Side-chain preferences of a minibinder against a flagellar hook-associated protein

The target was a flagellar hook-associated protein 2 C-terminal domain-containing protein from Caulobacterales. Its binding site lay toward the end of the chain, on a mostly helical surface where hydrophobic side chains were interspersed with polar and charged ones.

Target sequence: MVSSVTNGYATNPYLAASAASTAAAAGNATDSAGSAGAAAKTSNPGDTVTLSPEAKAALAAQTDNRTTDAMVADARSALNKLLADAKAPSALKDGKATIDVSGLDRRTLFAIASNKGGKFSIEEQVVASLRIKANRDTSMSAAASAMRVTGDYAGLYKAALTNLDAAGPEEKAAGQWAKDKAALTEGLKQATAKPGVQPTGIDGDPVAAYLKDVGGVVANPRTRDIGKVASDVRTVLDKQYASATGEGMATDENSGTIDFSKFDGRSLAAVALNNGDQFSEHEIAQAAEEVRTRNRDSVSSTYAGAKGSDSSAFGKSLITQYAAMSDEERQAAGWTPALYDKMVEMQNLSDKLASLFNPDGGVNTGGTSLMDYI

Starting sequence of the 68-residue binder: SIRELVRQIHDFMGPDNDEFFNRGYDDADEYGEDEADKDQVLIDFLYDNADYFLDQLAKALDQYFMNR

The predicted pose of the binder on its target:
Amino acid sequence: MVSSVTNGYATNPYLAASAASTAAAAGNATDSAGSAGAAAKTSNPGDTVTLSPEAKAALAAQTDNRTTDAMVADARSALNKLLADAKAPSALKDGKATIDVSGLDRRTLFAIASNKGGKFSIEEQVVASLRIKANRDTSMSAAASAMRVTGDYAGLYKAALTNLDAAGPEEKAAGQWAKDKAALTEGLKQATAKPGVQPTGIDGDPVAAYLKDVGGVVANPRTRDIGKVASDVRTVLDKQYASATGEGMATDENSGTIDFSKFDGRSLAAVALNNGDQFSEHEIAQAAEEVRTRNRDSVSSTYAGAKGSDSSAFGKSLITQYAAMSDEERQAAGWTPALYDKMVEMQNLSDKLASLFNPDGGVNTGGTSLMDYI
Amino acid sequence: SIRELVRQIHDFMGPDNDEFFNRGYDDADEYGEDEADKDQVLIDFLYDNADYFLDQLAKALDQYFMNR
């Protein structure tokens, strides 16, 4: 296997720090039996049951007896119809999705995201990866809200495990699924043994990555108005300053140290952009430096991983990171449309080069083959 | 064309690589008797250096991030 079987390479530190691999993120959301039950419980007066697109996908996944090949063929047909209905030549335009894949089940989304059968464009793979992540984040949001009130990390690991266990057979066979299962199992063990203490020392911990991305110090940072996110950051910083000045006879070791590395990316962007004109020059500089450091570390780590396995996946990973960022995060990071164009150019060149190494092309010639040049 | 692909890779990697790419172009011109032969020399140049080019394309993009 010369290419990654997962989209684990596709995430920035805000998604990669989620350590919920692309495969684990691919398995999140309302596809669990619990999600189907929850959808049946909500807003259904009388005898009528109305299921969300995600709940319908979860029910379909529970009864799915298709072979992998049949499922991949159905996925290609579904994407063709979505593109035709949207009158879109590609699943992405300027890094934004042009089609709505929320109705596709998790098994189908994973097949697209992992390019099963070689039938899916990079843009389609990115859109599916982001949908999988969005579905997982939704499945975890209630547990995250509870954790912020009660300190119950165990509930968060249980929610993540429930989501992971709902994965289809192809995803469960991928190496990343086993890694995520092990990390989440260890996290649950630690959280149960030490209530109120966030698990640590777990490589690739999907819950730790989730908390840095969408659920950590600031509530719902990706879905709320940026002004409200900024106000919450201000409140957190004020509490940290109050703790650091020490009530009573505090020492320097009495915690409350300002640590910008604990904020999610959108919260950091709010500070770096000085949203609401409420942050000091020092706070702005520290947040901007954390944004720059995080993004450079993500790109360097992504490059190192590609170099060791599949250099042609580096561009796909960066395109996914760009597409996953909010406008504020892109602005704070200096990630411009020109940079996106560079990512696409690099990916196109890498695909052309990779096709030269595979001159017969086989059935998996989704990119340019040597025959096109001859 | 293959020459165009080599040029596009060269342009993406930048002018610090001019000497390396000029060697590939010069080999095609020296050892290629017609355009098909020249194309084959450039295909061989890409093949012989394939992992290097993939790595250098990724490195060039990484450096573009570093310089922003």

The starting design met this site with two helices. From helix 1, Leu5, Ile9 and Phe12 faced the target between Glu345 and Leu353. Helix 3 ran from the target's Leu356 and Phe357, past Met346 and Phe314, to Val299, Trp335 and Leu339. All structures and effects on binding described here were computed, and are plausible estimates rather than measurements.

1. With glutamate in place of Asp37 in binder helix 3, predicted binding stayed about level with the starting design. Neither side chain made lasting contact with the target. The swap kept the negative charge and added only a methylene group, so it presumably altered little that the target could sense. It was not carried forward.

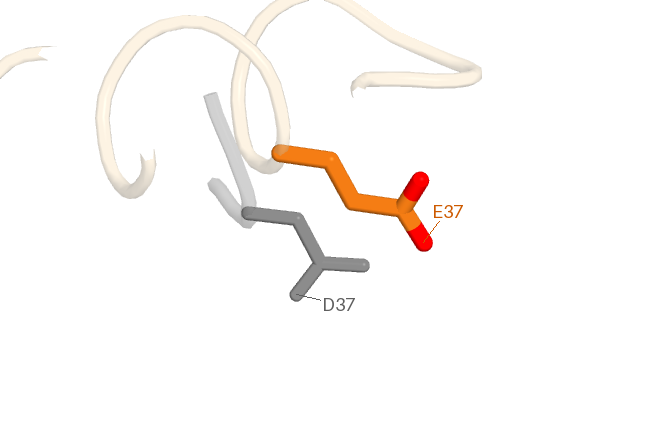
Glutamate (orange) in place of Asp37 (gray), with no target residue (blue in the close-ups) near enough to be drawn. These views use one predicted model apiece and draw its polar contacts as dashes; some don't hold up in repeat predictions, and the text doesn't count them.

2. Methionine in place of Phe12, together with alanine in place of Leu57, probably impaired binding severely. Phe12 in helix 1 and Leu57 in helix 3 had both rested against the target's Met346 and Leu349, with Phe12 also reaching Glu345. The mutant could not be placed reliably on the target. Removing bulk from both helices may have uncovered their shared hydrophobic patch, although the loss could not be assigned to either swap. Both were dropped.

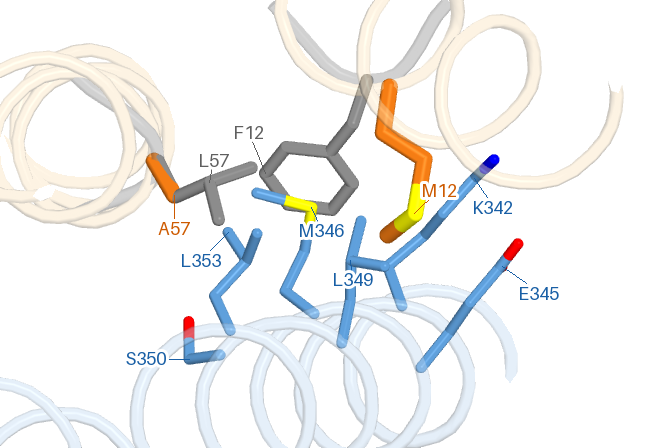
Methionine in place of Phe12 and alanine in place of Leu57, near target Glu345, Met346, Leu349 and Leu353.

3. The mutant with proline in place of Leu46 and methionine in place of Tyr47 was predicted to bind far worse. In helix 3, Leu46 had lain against the target's Leu353 and Leu356, and Tyr47 against Phe357. No dependable arrangement of the complex emerged after the swaps. Proline lacks the backbone hydrogen bond donor that a helix needs, making distortion a likely cause, but losing the aromatic ring may also have mattered. Neither swap was kept.

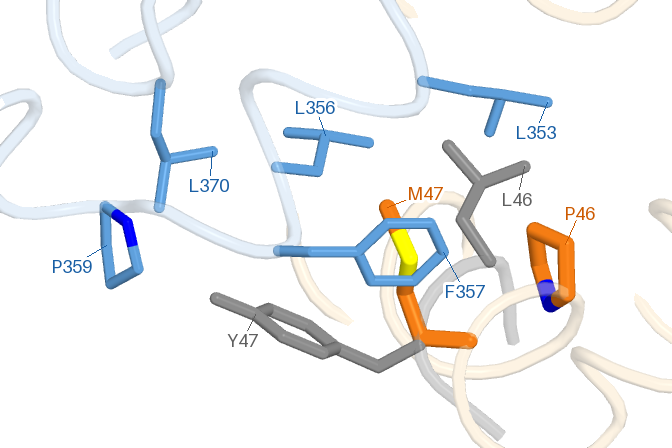
Proline in place of Leu46 and methionine in place of Tyr47, overlaid on the earlier design's pose beside target Leu353, Leu356 and Phe357.

4. Predicted binding went down with tyrosine in place of Leu61 and leucine in place of Phe65, both late in helix 3. Leu61 had sat among the target's Phe314, Leu318, Lys342, Met343 and Met346, and Phe65 among Val299, Leu318, Trp335, Leu339 and Met343. The mutant's position was too uncertain to define new contacts. A larger, hydroxyl-bearing residue may have crowded the first pocket, or a smaller one underfilled the second. The starting design was retained.

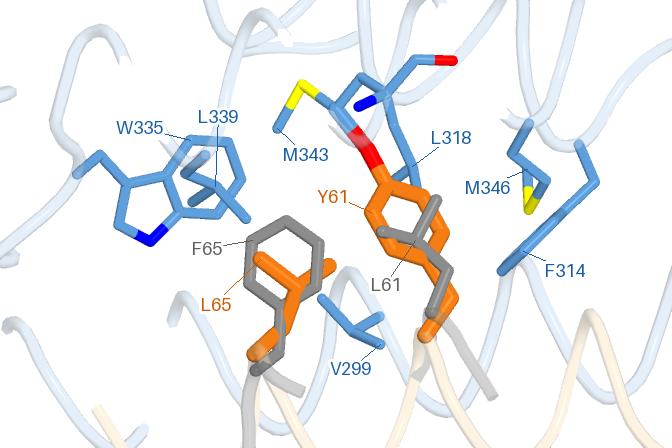
Tyrosine in place of Leu61 and leucine in place of Phe65, with target Phe314, Leu318, Trp335 and Met343.

5. Leucine in place of Gln8 and methionine in place of Ile43 probably made little difference to binding. In helix 1, Gln8 had grazed the target's Leu349 and Lys352, and leucine merely brushed Leu349. In helix 3, methionine reached the target's Leu356, which isoleucine had not consistently done. This extra hydrophobic contact at the margin of the site apparently counted for little, and the pair was set aside.

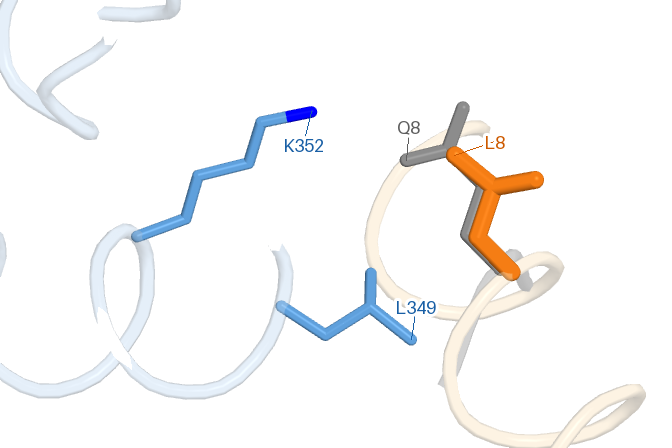
Leucine in place of Gln8, beside target Leu349 and Lys352.

6. The mutant with isoleucine in place of Phe53 probably bound the target better. The phenylalanine in helix 3 had only skimmed the target's Leu353, whereas isoleucine settled against it. A compact, branched side chain seemed to fit this leucine better than a broad ring, suggesting that shape mattered more here than size. This mutant became the best design so far.

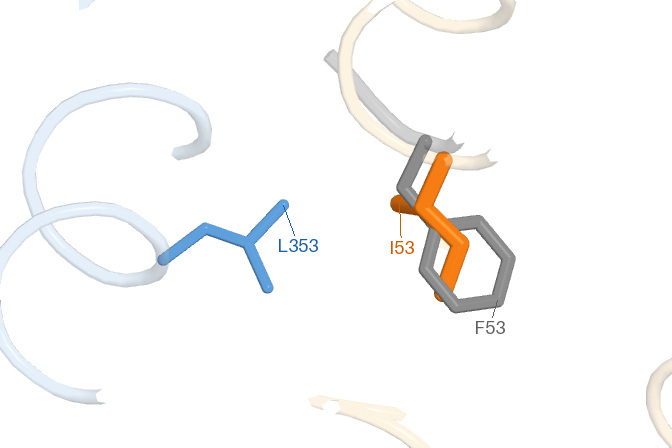
Isoleucine in place of Phe53, next to target Leu353.

7. With histidine in place of Leu61, predicted binding fell sharply. Leucine had occupied the largely hydrophobic pocket lined by the target's Phe314, Leu318, Met343 and Met346, and the mutant had no well-defined bound position. Burying a polar imidazole without a hydrogen bond partner would be costly there. The earlier tyrosine mutant was also consistent with a pocket unsuited to polar rings, though it had carried a second swap. Leu61 stayed.

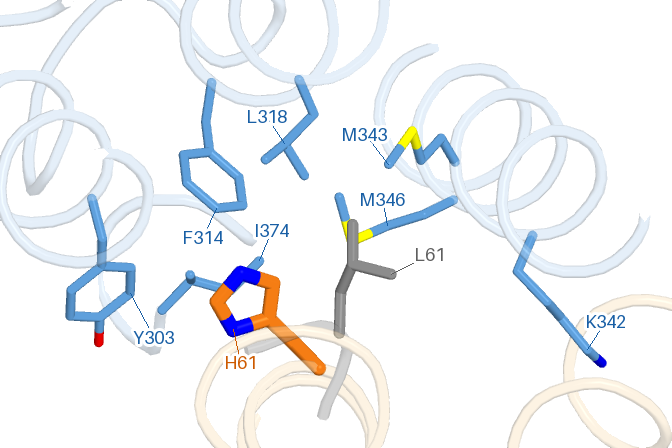
Histidine in place of Leu61, among target Phe314, Leu318, Lys342, Met343 and Met346.

8. Lysine in place of Phe12 probably left binding much as it was. Like the ring, lysine lay along the target's Glu345, Met346 and Leu349. It also formed a salt bridge with Glu345, but brought its charge close to the target's like-charged Lys342. Attraction and repulsion may have roughly cancelled, as may the contacts gained and lost elsewhere. The position did not appear to require an aromatic residue, but Phe12 was retained.

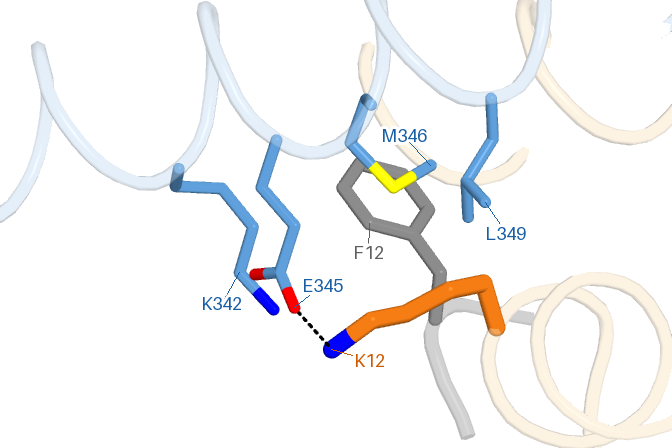
Lysine in place of Phe12, with target Lys342, Glu345, Met346 and Leu349.

9. The mutant with phenylalanine in place of Leu57 was predicted to bind far better. From the middle of helix 3, the ring kept leucine's contacts with the target's Met346 and Leu349 and extended to Leu353. Fuller coverage of this hydrophobic strip plausibly outweighed losses elsewhere, including the contacts of the binder's Leu61 with Phe314 and Leu318. Phe57 joined Ile53 in the best design so far.

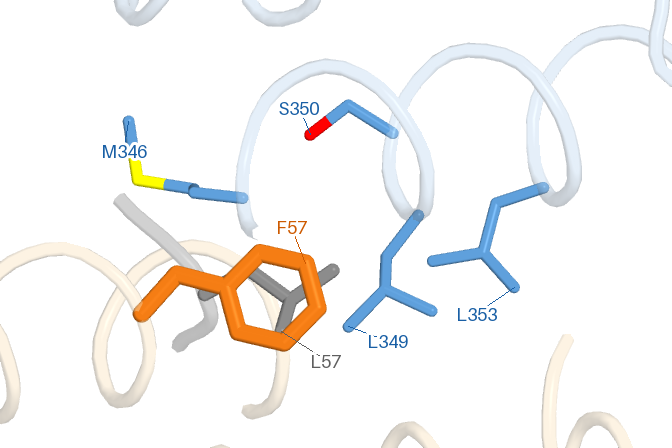
Phenylalanine in place of Leu57, facing target Met346, Leu349, Ser350 and Leu353.

10. Predicted binding went up with tyrosine in place of Leu54 and tyrosine in place of Asp62, both in helix 3. In the best design so far, Leu54 had made only glancing contact with the target's Tyr303 and Ser311, and Asp62 had had no consistent partner. Tyr54 lay against the target's Ser312, Ser350 and Leu353, while Tyr62 met Val299, Ser300, Tyr303 and Phe314 and formed a hydrogen bond with Ser300. The binder's Asp55 also gained a hydrogen bond to Ser311. A ring tipped with a hydroxyl seemed suited to these mixed serine and hydrophobic surfaces, although the share of each swap was unknown. Both were carried forward.

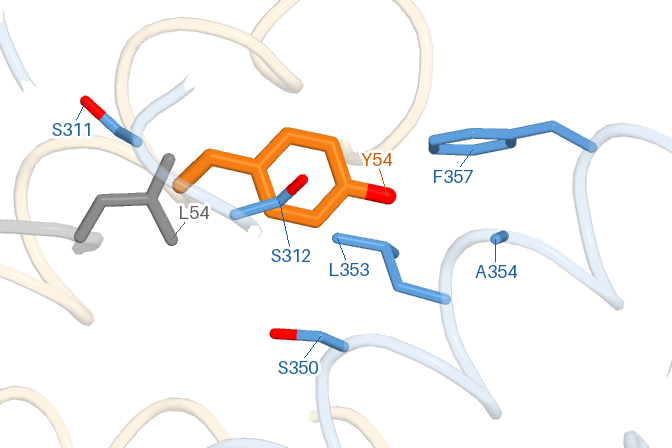
Tyrosine in place of Leu54, near target Ser311, Ser312, Ser350 and Leu353.

11. Phenylalanine in place of Leu5 probably had no appreciable effect on binding. Near the start of helix 1, leucine had leaned on the target's Lys352, and the ring additionally reached Leu349, Leu353, Leu370 and Ile374. The contacts did not explain why this wider footprint brought no advantage. Leu5 was kept.

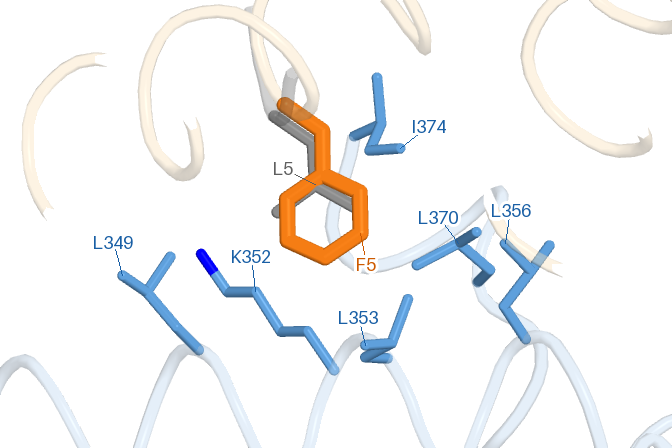
Phenylalanine in place of Leu5, with target Leu349, Lys352, Leu353, Leu370 and Ile374.

12. The mutant with leucine in place of Phe57 and leucine in place of Arg68 probably bound about as well as the best design so far. Leu57 touched the target's Met346 and Leu349, as Phe57 did in this background. At the binder's terminus, Leu68 stayed against the target's Leu339 but lost arginine's hydrogen bonds to Asn295 and the backbone of Ala333. Given its large earlier benefit, Phe57 may have mattered less once Tyr54 covered Leu353, or Leu68 may have offset its loss. The paired swaps left this unresolved, and neither was adopted.

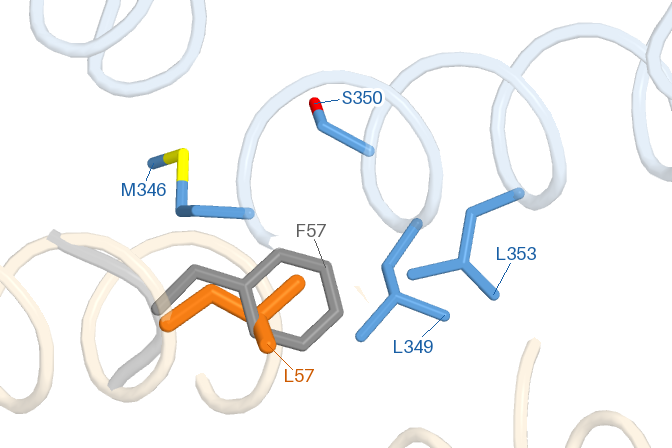
Leucine in place of Phe57, beside target Met346, Leu349, Ser350 and Leu353.

13. With valine in place of Ala58, predicted binding declined. Alanine in helix 3 had fitted against the target's Tyr303 and Phe314. Valine kept these contacts and added Ser311, but its binder neighbours suffered: Tyr54 parted from Ser312, Asp55 lost its hydrogen bond to Ser311, and Tyr62 left Phe314. The branched side chain probably acted as a wedge where there was room for little more than a methyl group. Ala58 remained.

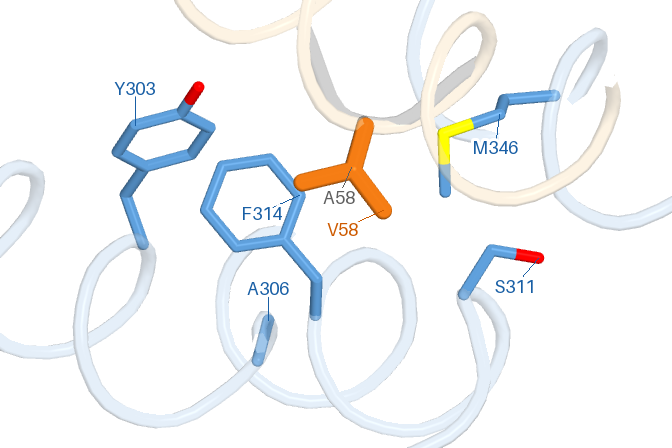
Valine in place of Ala58, near target Tyr303, Ser311 and Phe314.

14. Methionine in place of Tyr47, combined with serine in place of Arg68, probably weakened binding. Methionine preserved the contact with the target's Phe357 and added Leu356, but the binder's Ile43 lost touch with Leu356, and Leu46 with Leu353 and Phe357. The short serine made none of arginine's contacts with the target's Asn295, Ala333 and Leu339. Either end of the interface could therefore have been responsible, and both swaps were discarded.

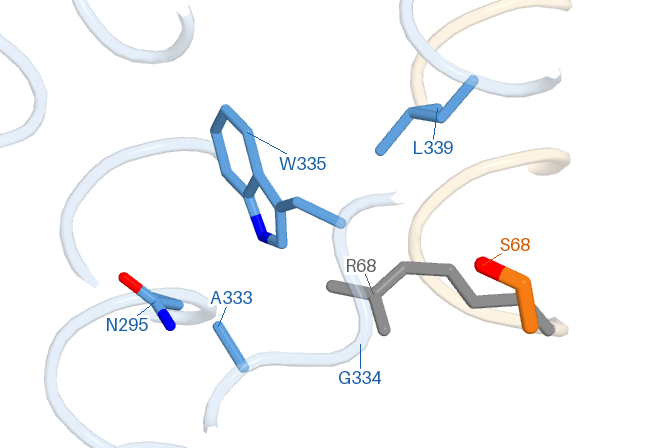
Serine in place of Arg68, with target Asn295, Ala333, Gly334 and Leu339.

The best design overall was mutant 10, which was predicted to bind far better than the start and had a confidently modelled interface. It carried isoleucine in place of Phe53, phenylalanine in place of Leu57, and tyrosines in place of Leu54 and Asp62.

Final sequence: SIRELVRQIHDFMGPDNDEFFNRGYDDADEYGEDEADKDQVLIDFLYDNADYIYDQFAKALYQYFMNR

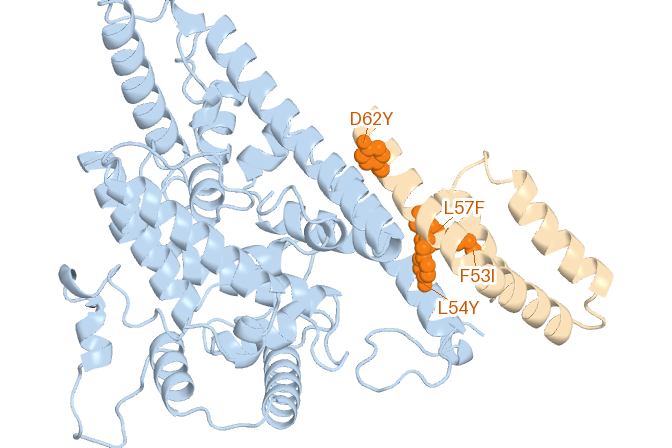
The final complex, with the target in pale blue, the binder in pale orange and the side chains that differ from the start as orange spheres.

Taken together, the predictions favored an interface carried mainly by binder helix 3. Along the target's Met346, Leu349 and Leu353, they preferred a compact aliphatic residue at binder position 53 and a substantial hydrophobic one at 57, where the advantage of phenylalanine may have depended on its neighbours. Tyrosines at 54 and 62 were favored as a pair against the serine-bearing surfaces, as were a small alanine at 58 and a nonpolar leucine at 61. The best design also kept Leu46, Tyr47, Phe65 and Arg68 at the ends of the interface, though none was tested alone, and position 12 accepted either a ring or a long lysine. The predictions argued against a polar ring at 61, added bulk at 58, trimming 12 and 57 together and, probably, proline within helix 3. Extra hydrophobic contact at the margins did not by itself improve predicted binding.